The target was an Immunity protein 40 domain-containing protein, with the sequence: MTFLPPELALQSISHREIVLPLNAAIEAVDYFASKQIHILGWEGWILAEDGRVGHGSAPQGTTNLEDLSPLDAAELCRQTIPIAAREWSRDHPDSTDRLHFCITILCEPVPKIART

The starting binder, a nanobody numbered sequentially along its chain, was: QLQLQESGPGLVKPSETLSLTCTVSGGSISDVVYYWGWIRQPPGKGLEWIGHIFMSEFPEYNPSLENRVTISVDTSKNQFSLKLSSVTAADTAVYYCARTFVLNPRITHRGQGTLVTVSS

Predicted starting complex, target first:
């Protein structure tokens, strides 16, 4: 996680994706806004009690935010993530699954040309 | 308290343009988490989605209507509008404006509706 402070990056349940629990996801959204990093969207991920990770019953989230300003995209995420969390908990009151938020940001890919 | 109120002519002649305005009070039409749109119900039929606009800039329309429909925004008046061109008797319906939440899209608020009759 080269785009997050270490204390947020350590909370991700994925090494490749930014996948954070609710409070850390909001902190990450605010961090990205402060650095003018463009958030492209978010989607829900489930961490099951047995350690399985997947989309399952998780909220679909939002995508294709590249047409918004970085601040508008962040504000949309900041407002929709907590609402999705609240609605998911209401709809799954007996679940032991843990909801996480995968946040996609605009970044340049690392070139791989030297290995071929 | 968020309120939506439709206004416009109740009678439109065939081939002319149906024009309605929705006035929003108690909330902002520039709010990033809502679509602002129009639905209609022809007599004896179900509800039909006409279209919506997001952040005053990004309209989306029902494909069956998209070549005749325009939804636009006047942010200074906190209003959005519907224009439906080349109307026929098939466009006679009760028209509602509505606010829709962007996640798992669902109507949070709807106007009380206005009957528009297309008739000579």
């Amino acid at each position: 996680m080269t785009f997050l402070p270490p204390e947020l990056a350590l909370q991700s349940i994925s090494h490749r994706e930014i996948v954070l629990p609710l409070n850390a996801a909001i902190e990450a959204v605010d961090y990205f806004a402060s650095k003018q990093i463009h958030i492209l969207g978010w989607e829900g991920w489930i961490l099951a009690e047995d350690g399985r990770v997947g989309h399952g019953s998780a909220p679909q989230g939002t995508t294709n935010l590249e047409d918004l300003s970085p601040l508008d995209a962040a504000e949309l995420c900041r407002q929709t993530i907590p609402i999705a969390a609240r609605e998911w908990s209401r709809d799954h009151p007996d679940s032991t699954d843990r909801l996480h938020f995968c946040i996609t940001i605009l970044c340049e890919p690392v070139p791989k040309i030297a290995r071929t | 308290q968020l309120q939506l109120q439709e206004s416009g002519p109740g009678l439109v002649k065939p081939s002319e343009t149906l024009s309605l305005t929705c006035t929003v009070s108690g909330g902002s039409i520039s709010d990033v988490v809502y679509y602002w749109g129009w639905i209609r119900q022809p007599p004896g039929k179900g509800l039909e989605w006409i279209g919506h606009i997001f952040m005053s800039e990004f309209p989306e329309y029902n494909p069956s209507l998209e070549n005749r429909v325009t939804i636009s925004v006047d942010t200074s008046k906190n209003q959005f509008s519907l224009k439906l061109s080349s109307v026929t008797a098939a466009d006679t319906a009760v028209y509602y404006c509505a606010r829709t939440f962007v996640l798992n899209p669902r109507i949070t608020h709807r106007g009380q509706g206005t009957l528009v009759t297309v008739s000579s």

Every structure and every effect on binding described here was predicted by computation rather than measured.

## Round 1: Phe58→Tyr

Introducing Phe58→Tyr in the binder's CDR2 gave a large improvement in predicted binding. The phenylalanine had rested against target Asp67, whereas the tyrosine lay against target Leu68 and Asp72 and formed hydrogen bonds to Asp72 and the backbone of Ser69. Its hydroxyl, which can both donate and accept a hydrogen bond, probably anchored the ring there.

Elsewhere, binder Val32 exchanged target Leu76 for Gln79, binder Phe54 met Leu76, and binder Glu57 came close to the similarly charged Asp72. This variant became the parent, the design on which the next edit was made.

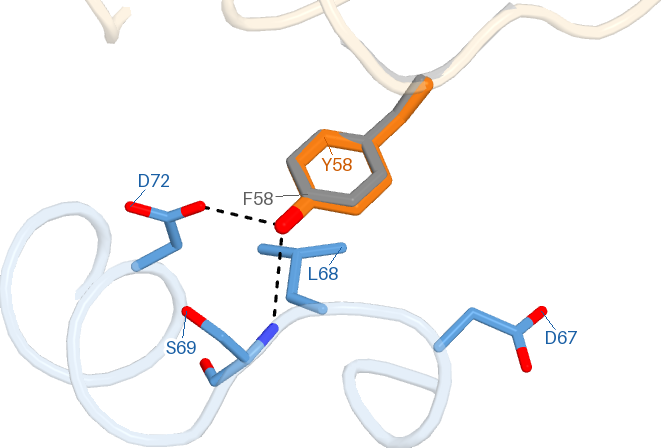
Phe58→Tyr beside target Asp67, Leu68, Ser69 and Asp72, with the old binder laid onto the new pose, the old side chain gray, the new one orange and target residues blue. Each close-up shows one of several predicted models, with close polar atoms joined by dashes; the discussion ignores those that don't recur across predictions.

## Round 2: Glu57→Arg

With Glu57→Arg in place in CDR2, modelled binding was stronger than for the parent. The glutamate had held a negative charge near target Asp72, and the arginine formed a salt bridge with that same residue. Turning a repulsion into an attraction was the likely source of the gain. The edit was carried forward alongside Tyr58.

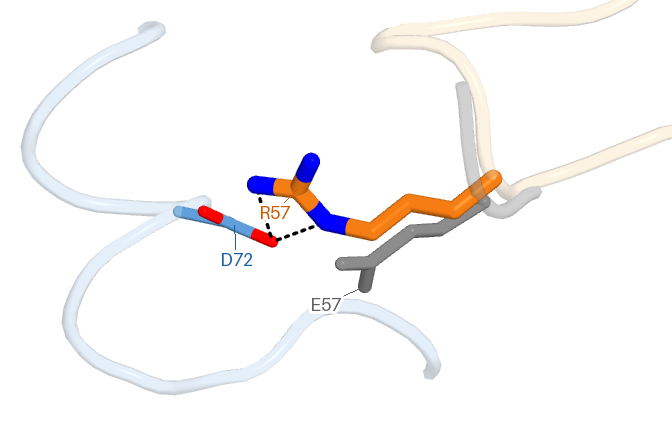
Glu57→Arg beside target Asp72.

## Round 3: Val32→Ile

With Val32→Ile in CDR1, predicted binding held steady. Both side chains lay against Glu75 and Gln79 on a target helix, so the extra carbon of isoleucine found no new partner. The parent kept its valine.

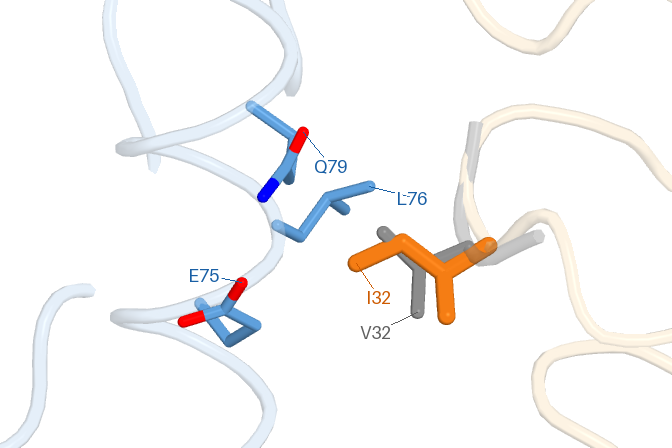
Val32→Ile with target Glu75, Leu76 and Gln79.

## Round 4: Tyr58→Thr

When Tyr58→Thr was made, binding was predicted to be far poorer. Threonine made no stable contact with the target, giving up the tyrosine's packing and hydrogen bonds around Leu68, Ser69 and Asp72. Although it also carries a hydroxyl, it was presumably too short to reach these partners.

The binder also shifted on the target. Its Val33, Phe54 and Met55 lost contact with target Ile83, Leu76 and Asp72, respectively, while its Val32 met target Leu76 and its Arg57 gained a salt bridge to target Asp67. The edit was dropped.

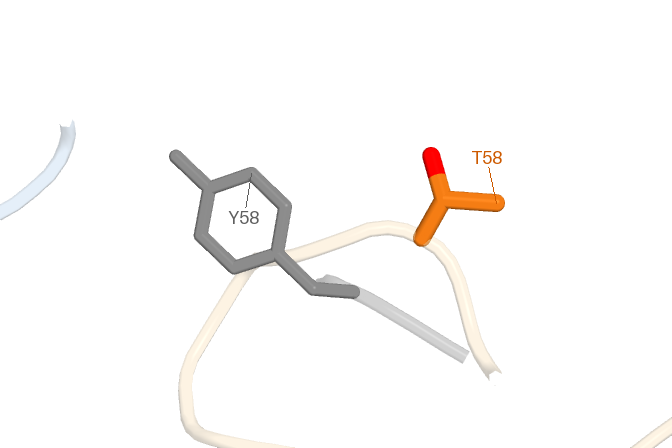
Tyr58→Thr, with the old binder laid onto the new pose.

## Round 5: Phe101→Tyr

The Phe101→Tyr variant, altered in CDR3, was computed to bind less tightly than the parent. Phenylalanine had leaned on target Ile83, while tyrosine instead lay against target Glu87 and hydrogen-bonded to it. Binder Val33 also lost its contact with target Gln79. A hydrogen bond must compete with water, and this one apparently did not repay the lost packing. Phe101 was retained.

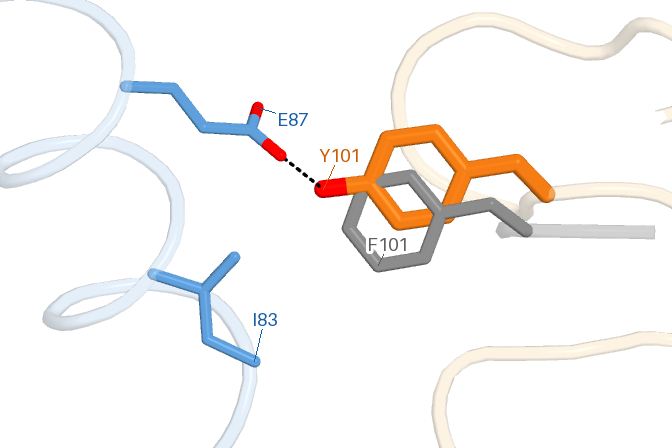
Phe101→Tyr with target Ile83 and Glu87.

## Round 6: Val33→Ile

For the Val33→Ile variant in CDR1, binding was expected to stay level with the parent. Valine had touched Gln79, Thr80 and Ile83 along the target helix, and isoleucine kept Gln79 and Ile83 while losing Thr80. A similar branched, nonpolar side chain thus seemed an adequate substitute, but it was not adopted.

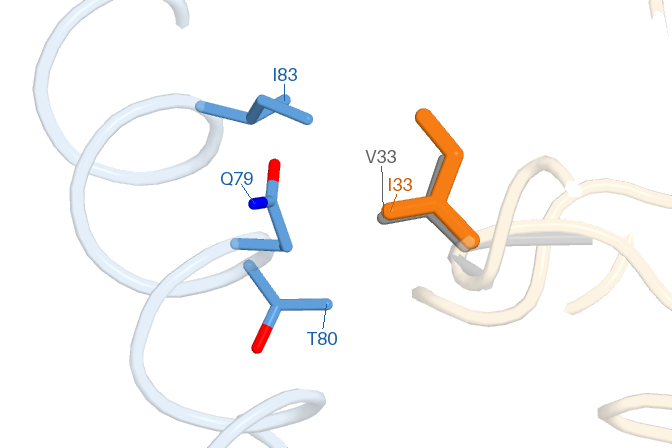
Val33→Ile with target Gln79, Thr80 and Ile83.

## Round 7: Arg106→Asn

Introducing Arg106→Asn in CDR3 produced no appreciable shift in predicted binding. The arginine had formed a salt bridge with target Glu87 in the starting design, but in the parent it only grazed that residue. Asparagine made no lasting contact, and there was probably little left to lose. The parent was unchanged.

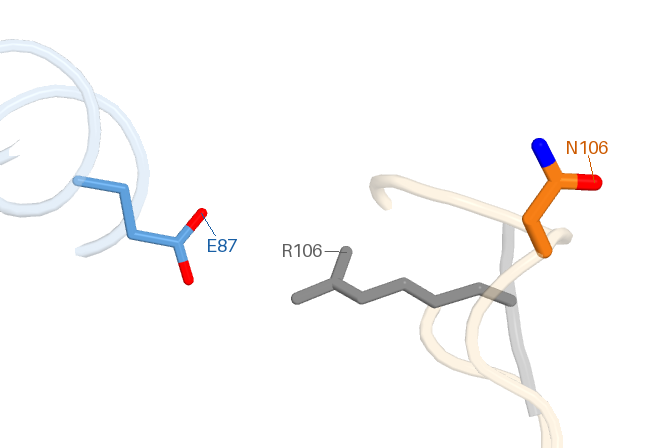
Arg106→Asn with target Glu87.

## Round 8: Met55→His

With Met55→His in place in CDR2, modelled binding was far weaker than for the parent. Methionine had rested against target Asp72, and histidine kept that contact and added a hydrogen bond to it, so the contacts did not explain the loss. A rigid, polar ring may have fitted less comfortably than a flexible, nonpolar chain. Met55 was kept.

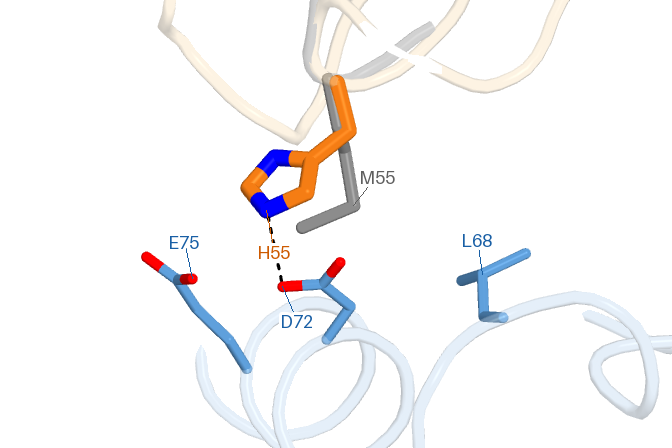
Met55→His with target Leu68, Asp72 and Glu75.

## Round 9: Ile107→Arg

With Ile107→Arg in CDR3, predicted binding improved. Isoleucine had no persistent partner on the target, whereas arginine formed a salt bridge with target Glu87. Its length and positive charge apparently let an idle position engage an acidic group. The variant became the parent, now carrying Arg57, Tyr58 and Arg107.

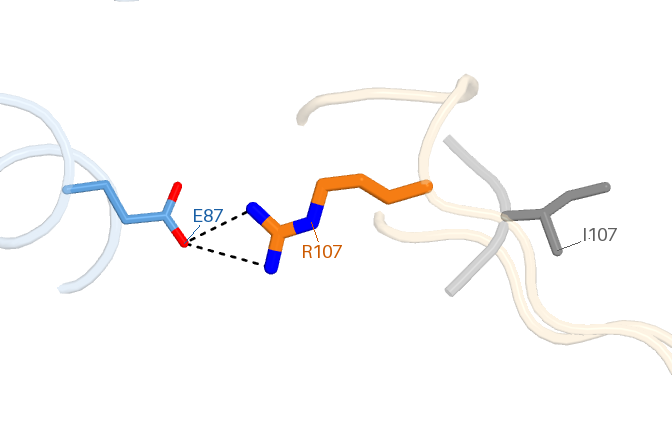
Ile107→Arg with target Glu87.

## Round 10: Phe101→Ser

When Phe101→Ser was made, binding was predicted to be poorer. In this parent the phenylalanine only brushed target Ile83 and Glu87, and serine held no contact at all, although binder Leu103 gained contacts with target Ile83 and Ala84. The loss of such light contacts hardly accounted for the decline, and the ring may also have helped to shape CDR3. The edit was set aside.

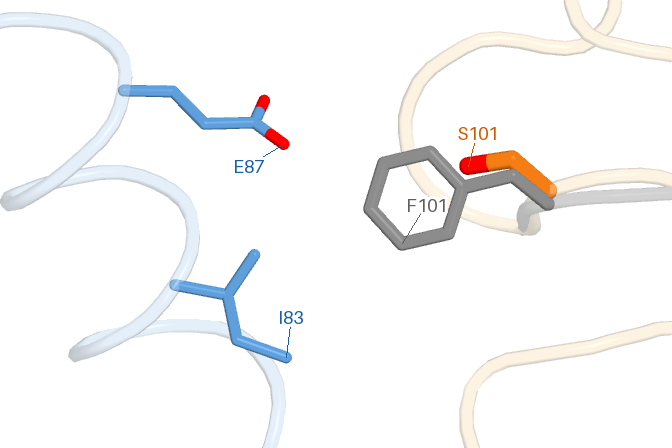
Phe101→Ser with target Ile83 and Glu87.

## Round 11: Val32→Ile

The Val32→Ile variant, this time made with Arg107 present, was computed to bind about as tightly as the parent. Isoleucine again preserved the contacts with target Glu75 and Gln79. Binder Met55 lost its contact with Glu75 at no evident cost. Valine remained in the parent.

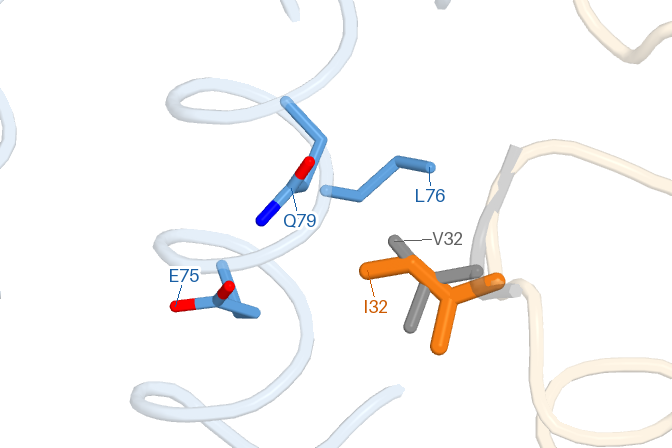
Val32→Ile with target Glu75, Leu76 and Gln79.

## Round 12: Tyr58→Thr

Once Tyr58→Thr was repeated on this parent, binding was expected to decrease sharply. As in round 4, the interactions of this position with target Leu68, Ser69 and Asp72 disappeared. Binder Met55 and Arg57 came into contact with Leu68, but neither this nor the presence of Arg107 appeared to make up for the tyrosine, which was kept.

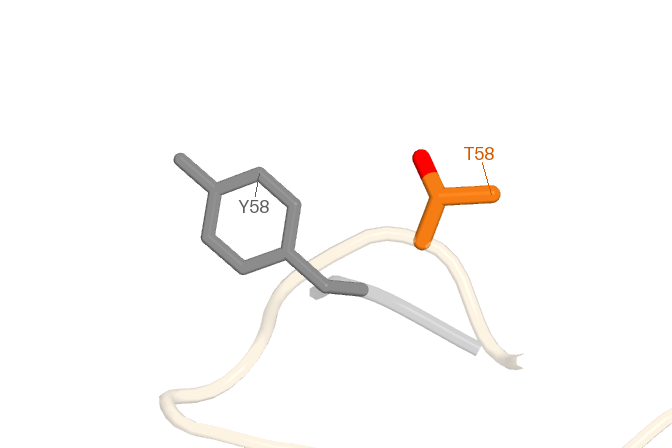
Tyr58→Thr, with the old binder superimposed on the new pose.

## Round 13: Val32→Tyr

Introducing Val32→Tyr brought a decline in predicted binding. Tyrosine still touched target Glu75 but lost Gln79, which both valine and isoleucine had reached. These target residues lie about one helical turn apart, and a compact, branched side chain probably sat between them better than a long aromatic one. The edit was not retained.

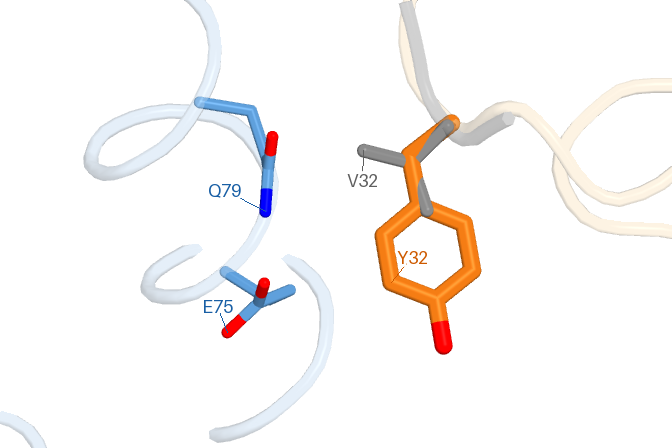
Val32→Tyr with target Glu75 and Gln79.

## Round 14: Val33→Phe

With Val33→Phe in place, modelled binding was weaker than for the parent. Phenylalanine kept target Ile83 but gave up Gln79 and Thr80, and binder Met55 parted from target Glu75. Nonpolar character alone seemed insufficient, perhaps because the ring was too bulky to settle against the helix. The parent kept Val33.

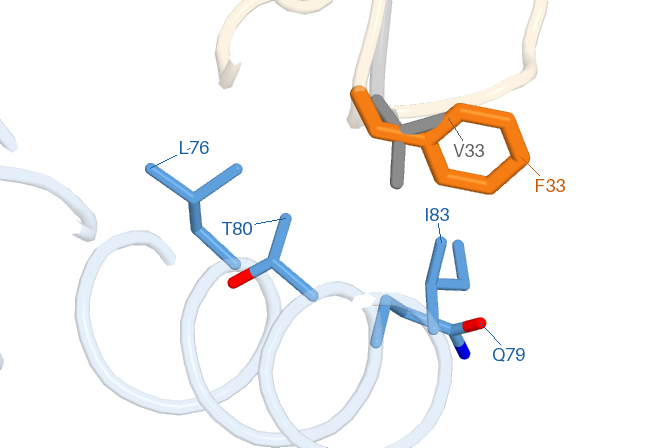
Val33→Phe with target Leu76, Gln79, Thr80 and Ile83.

## Round 15: Leu103→Thr

With Leu103→Thr in CDR3, predicted binding weakened greatly. Leucine had nestled against target Trp42, Gly61 and Thr80, where a strand, a loop and a helix come together. The shorter, more polar threonine kept Gly61 and Thr80 but no longer reached Trp42. Poorer hydrophobic filling of this site was the likely cause, and the edit was dropped.

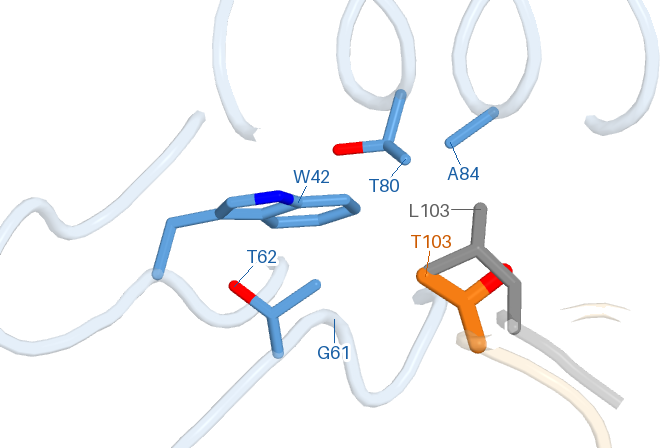
Leu103→Thr with target Trp42, Gly61, Thr62, Thr80 and Ala84.

## Round 16: Leu103→Ile

When Leu103→Ile was made, binding was predicted to be poorer, though by less than with threonine. Isoleucine retained target Trp42, Gly61 and Thr80 and added Ala84, so no lost contact explained the result. Because it has the same size as leucine but branches nearer the backbone, the site may have been sensitive to shape. Leu103 stayed.

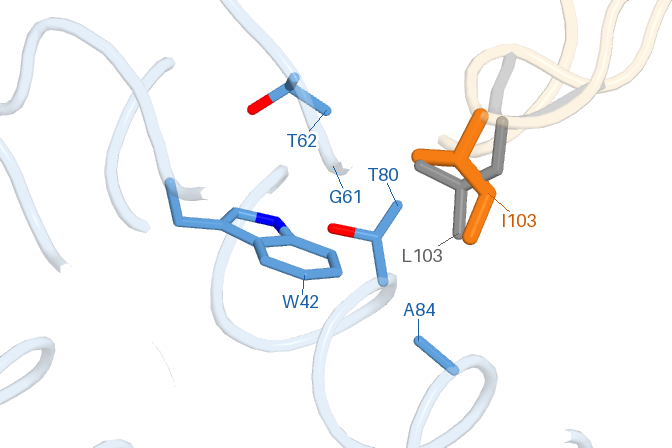
Leu103→Ile with target Trp42, Gly61, Thr62, Thr80 and Ala84.

## Round 17: Val33→Lys

The Val33→Lys variant was computed to bind less tightly than the parent. Like phenylalanine, lysine kept only target Ile83, and its charge found no partner. Both had lost target Gln79, which the tolerated isoleucine preserved, suggesting that a compact side chain spanning Gln79 and Ile83 suited this position. The edit was not carried forward.

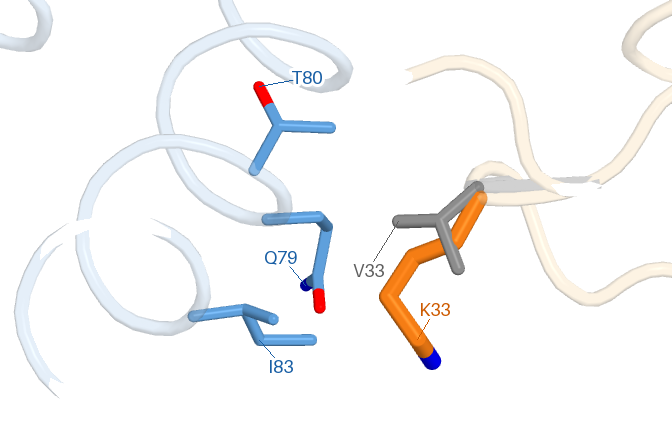
Val33→Lys with target Gln79, Thr80 and Ile83.

## Round 18: Tyr58→Phe

For the Tyr58→Phe variant, which restored the starting residue, binding was expected to fall far below that of the parent. The ring still lay against target Leu68, but the hydrogen bond to the Ser69 backbone and all contact with Asp72 were gone. Binder Met55 also lost target Glu75. Since the side chains differ only by a hydroxyl, this comparison supported the anchoring role inferred in round 1. Tyr58 was retained.

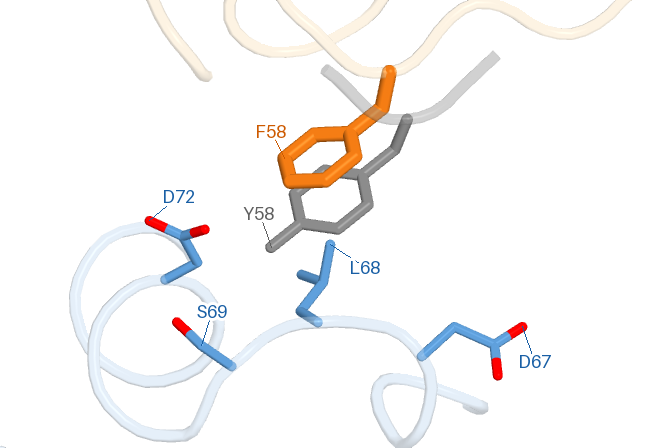
Tyr58→Phe with target Asp67, Leu68, Ser69 and Asp72.

## Round 19: Tyr58→Lys

Introducing Tyr58→Lys caused a large decline in predicted binding. Despite the acidic target residues nearby, lysine made no stable contact in place of those with Leu68, Ser69 and Asp72, although binder Met55 gained one with Leu68. A flexible, charged chain apparently could not replace a rigid ring holding a hydroxyl in position. The parent was left as it was.

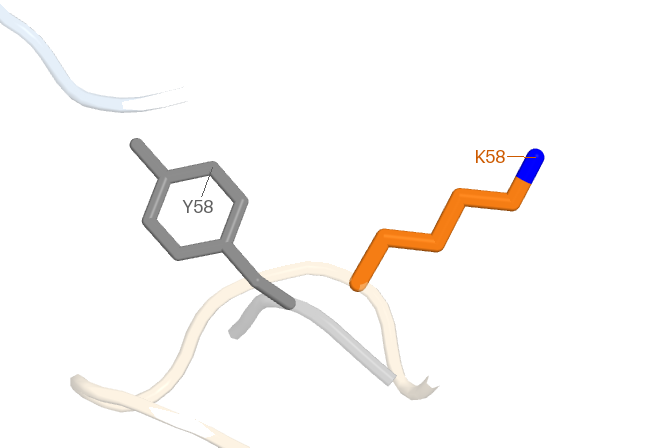
Tyr58→Lys, with the old binder laid onto the new pose.

## The resulting design

The best design overall was the parent established in round 9, which combined Phe58→Tyr, Glu57→Arg and Ile107→Arg. It was predicted to bind far better than the starting design, and its interface was modelled with confidence. Its sequence was: QLQLQESGPGLVKPSETLSLTCTVSGGSISDVVYYWGWIRQPPGKGLEWIGHIFMSRYPEYNPSLENRVTISVDTSKNQFSLKLSSVTAADTAVYYCARTFVLNPRRTHRGQGTLVTVSS

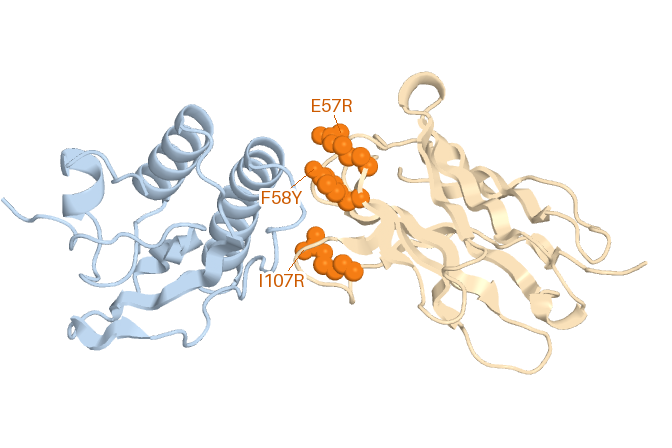
The whole final complex, with the target pale blue, the binder pale orange and the side chains that differ from the start shown as orange spheres.

## What the predictions favored

Predicted binding was most sensitive at binder positions 55, 58 and 103. Position 58 favored tyrosine, with its ring against target Leu68 and hydrogen bonds to Asp72 and the Ser69 backbone; phenylalanine, threonine and lysine all fell far short. Position 103 favored leucine against target Trp42, Gly61 and Thr80, where even isoleucine carried a cost. Position 55, beside target Asp72 and Glu75, strongly favored methionine over histidine. Binder Phe54 also contacted target Leu68 and Leu76 but was never varied.

Around these residues, the predictions favored arginine at binder positions 57 and 107, paired with target Asp72 and Glu87, respectively, while binder Arg106 appeared replaceable. Valine or isoleucine suited positions 32 and 33 against the target helix, and phenylalanine did better than tyrosine or serine at 101. The predictions argued against an acidic side chain facing target Asp72, aromatic bulk at 32 or 33, lysine at 33, and trading a well-fitted nonpolar side chain for a more polar one merely to add a hydrogen bond.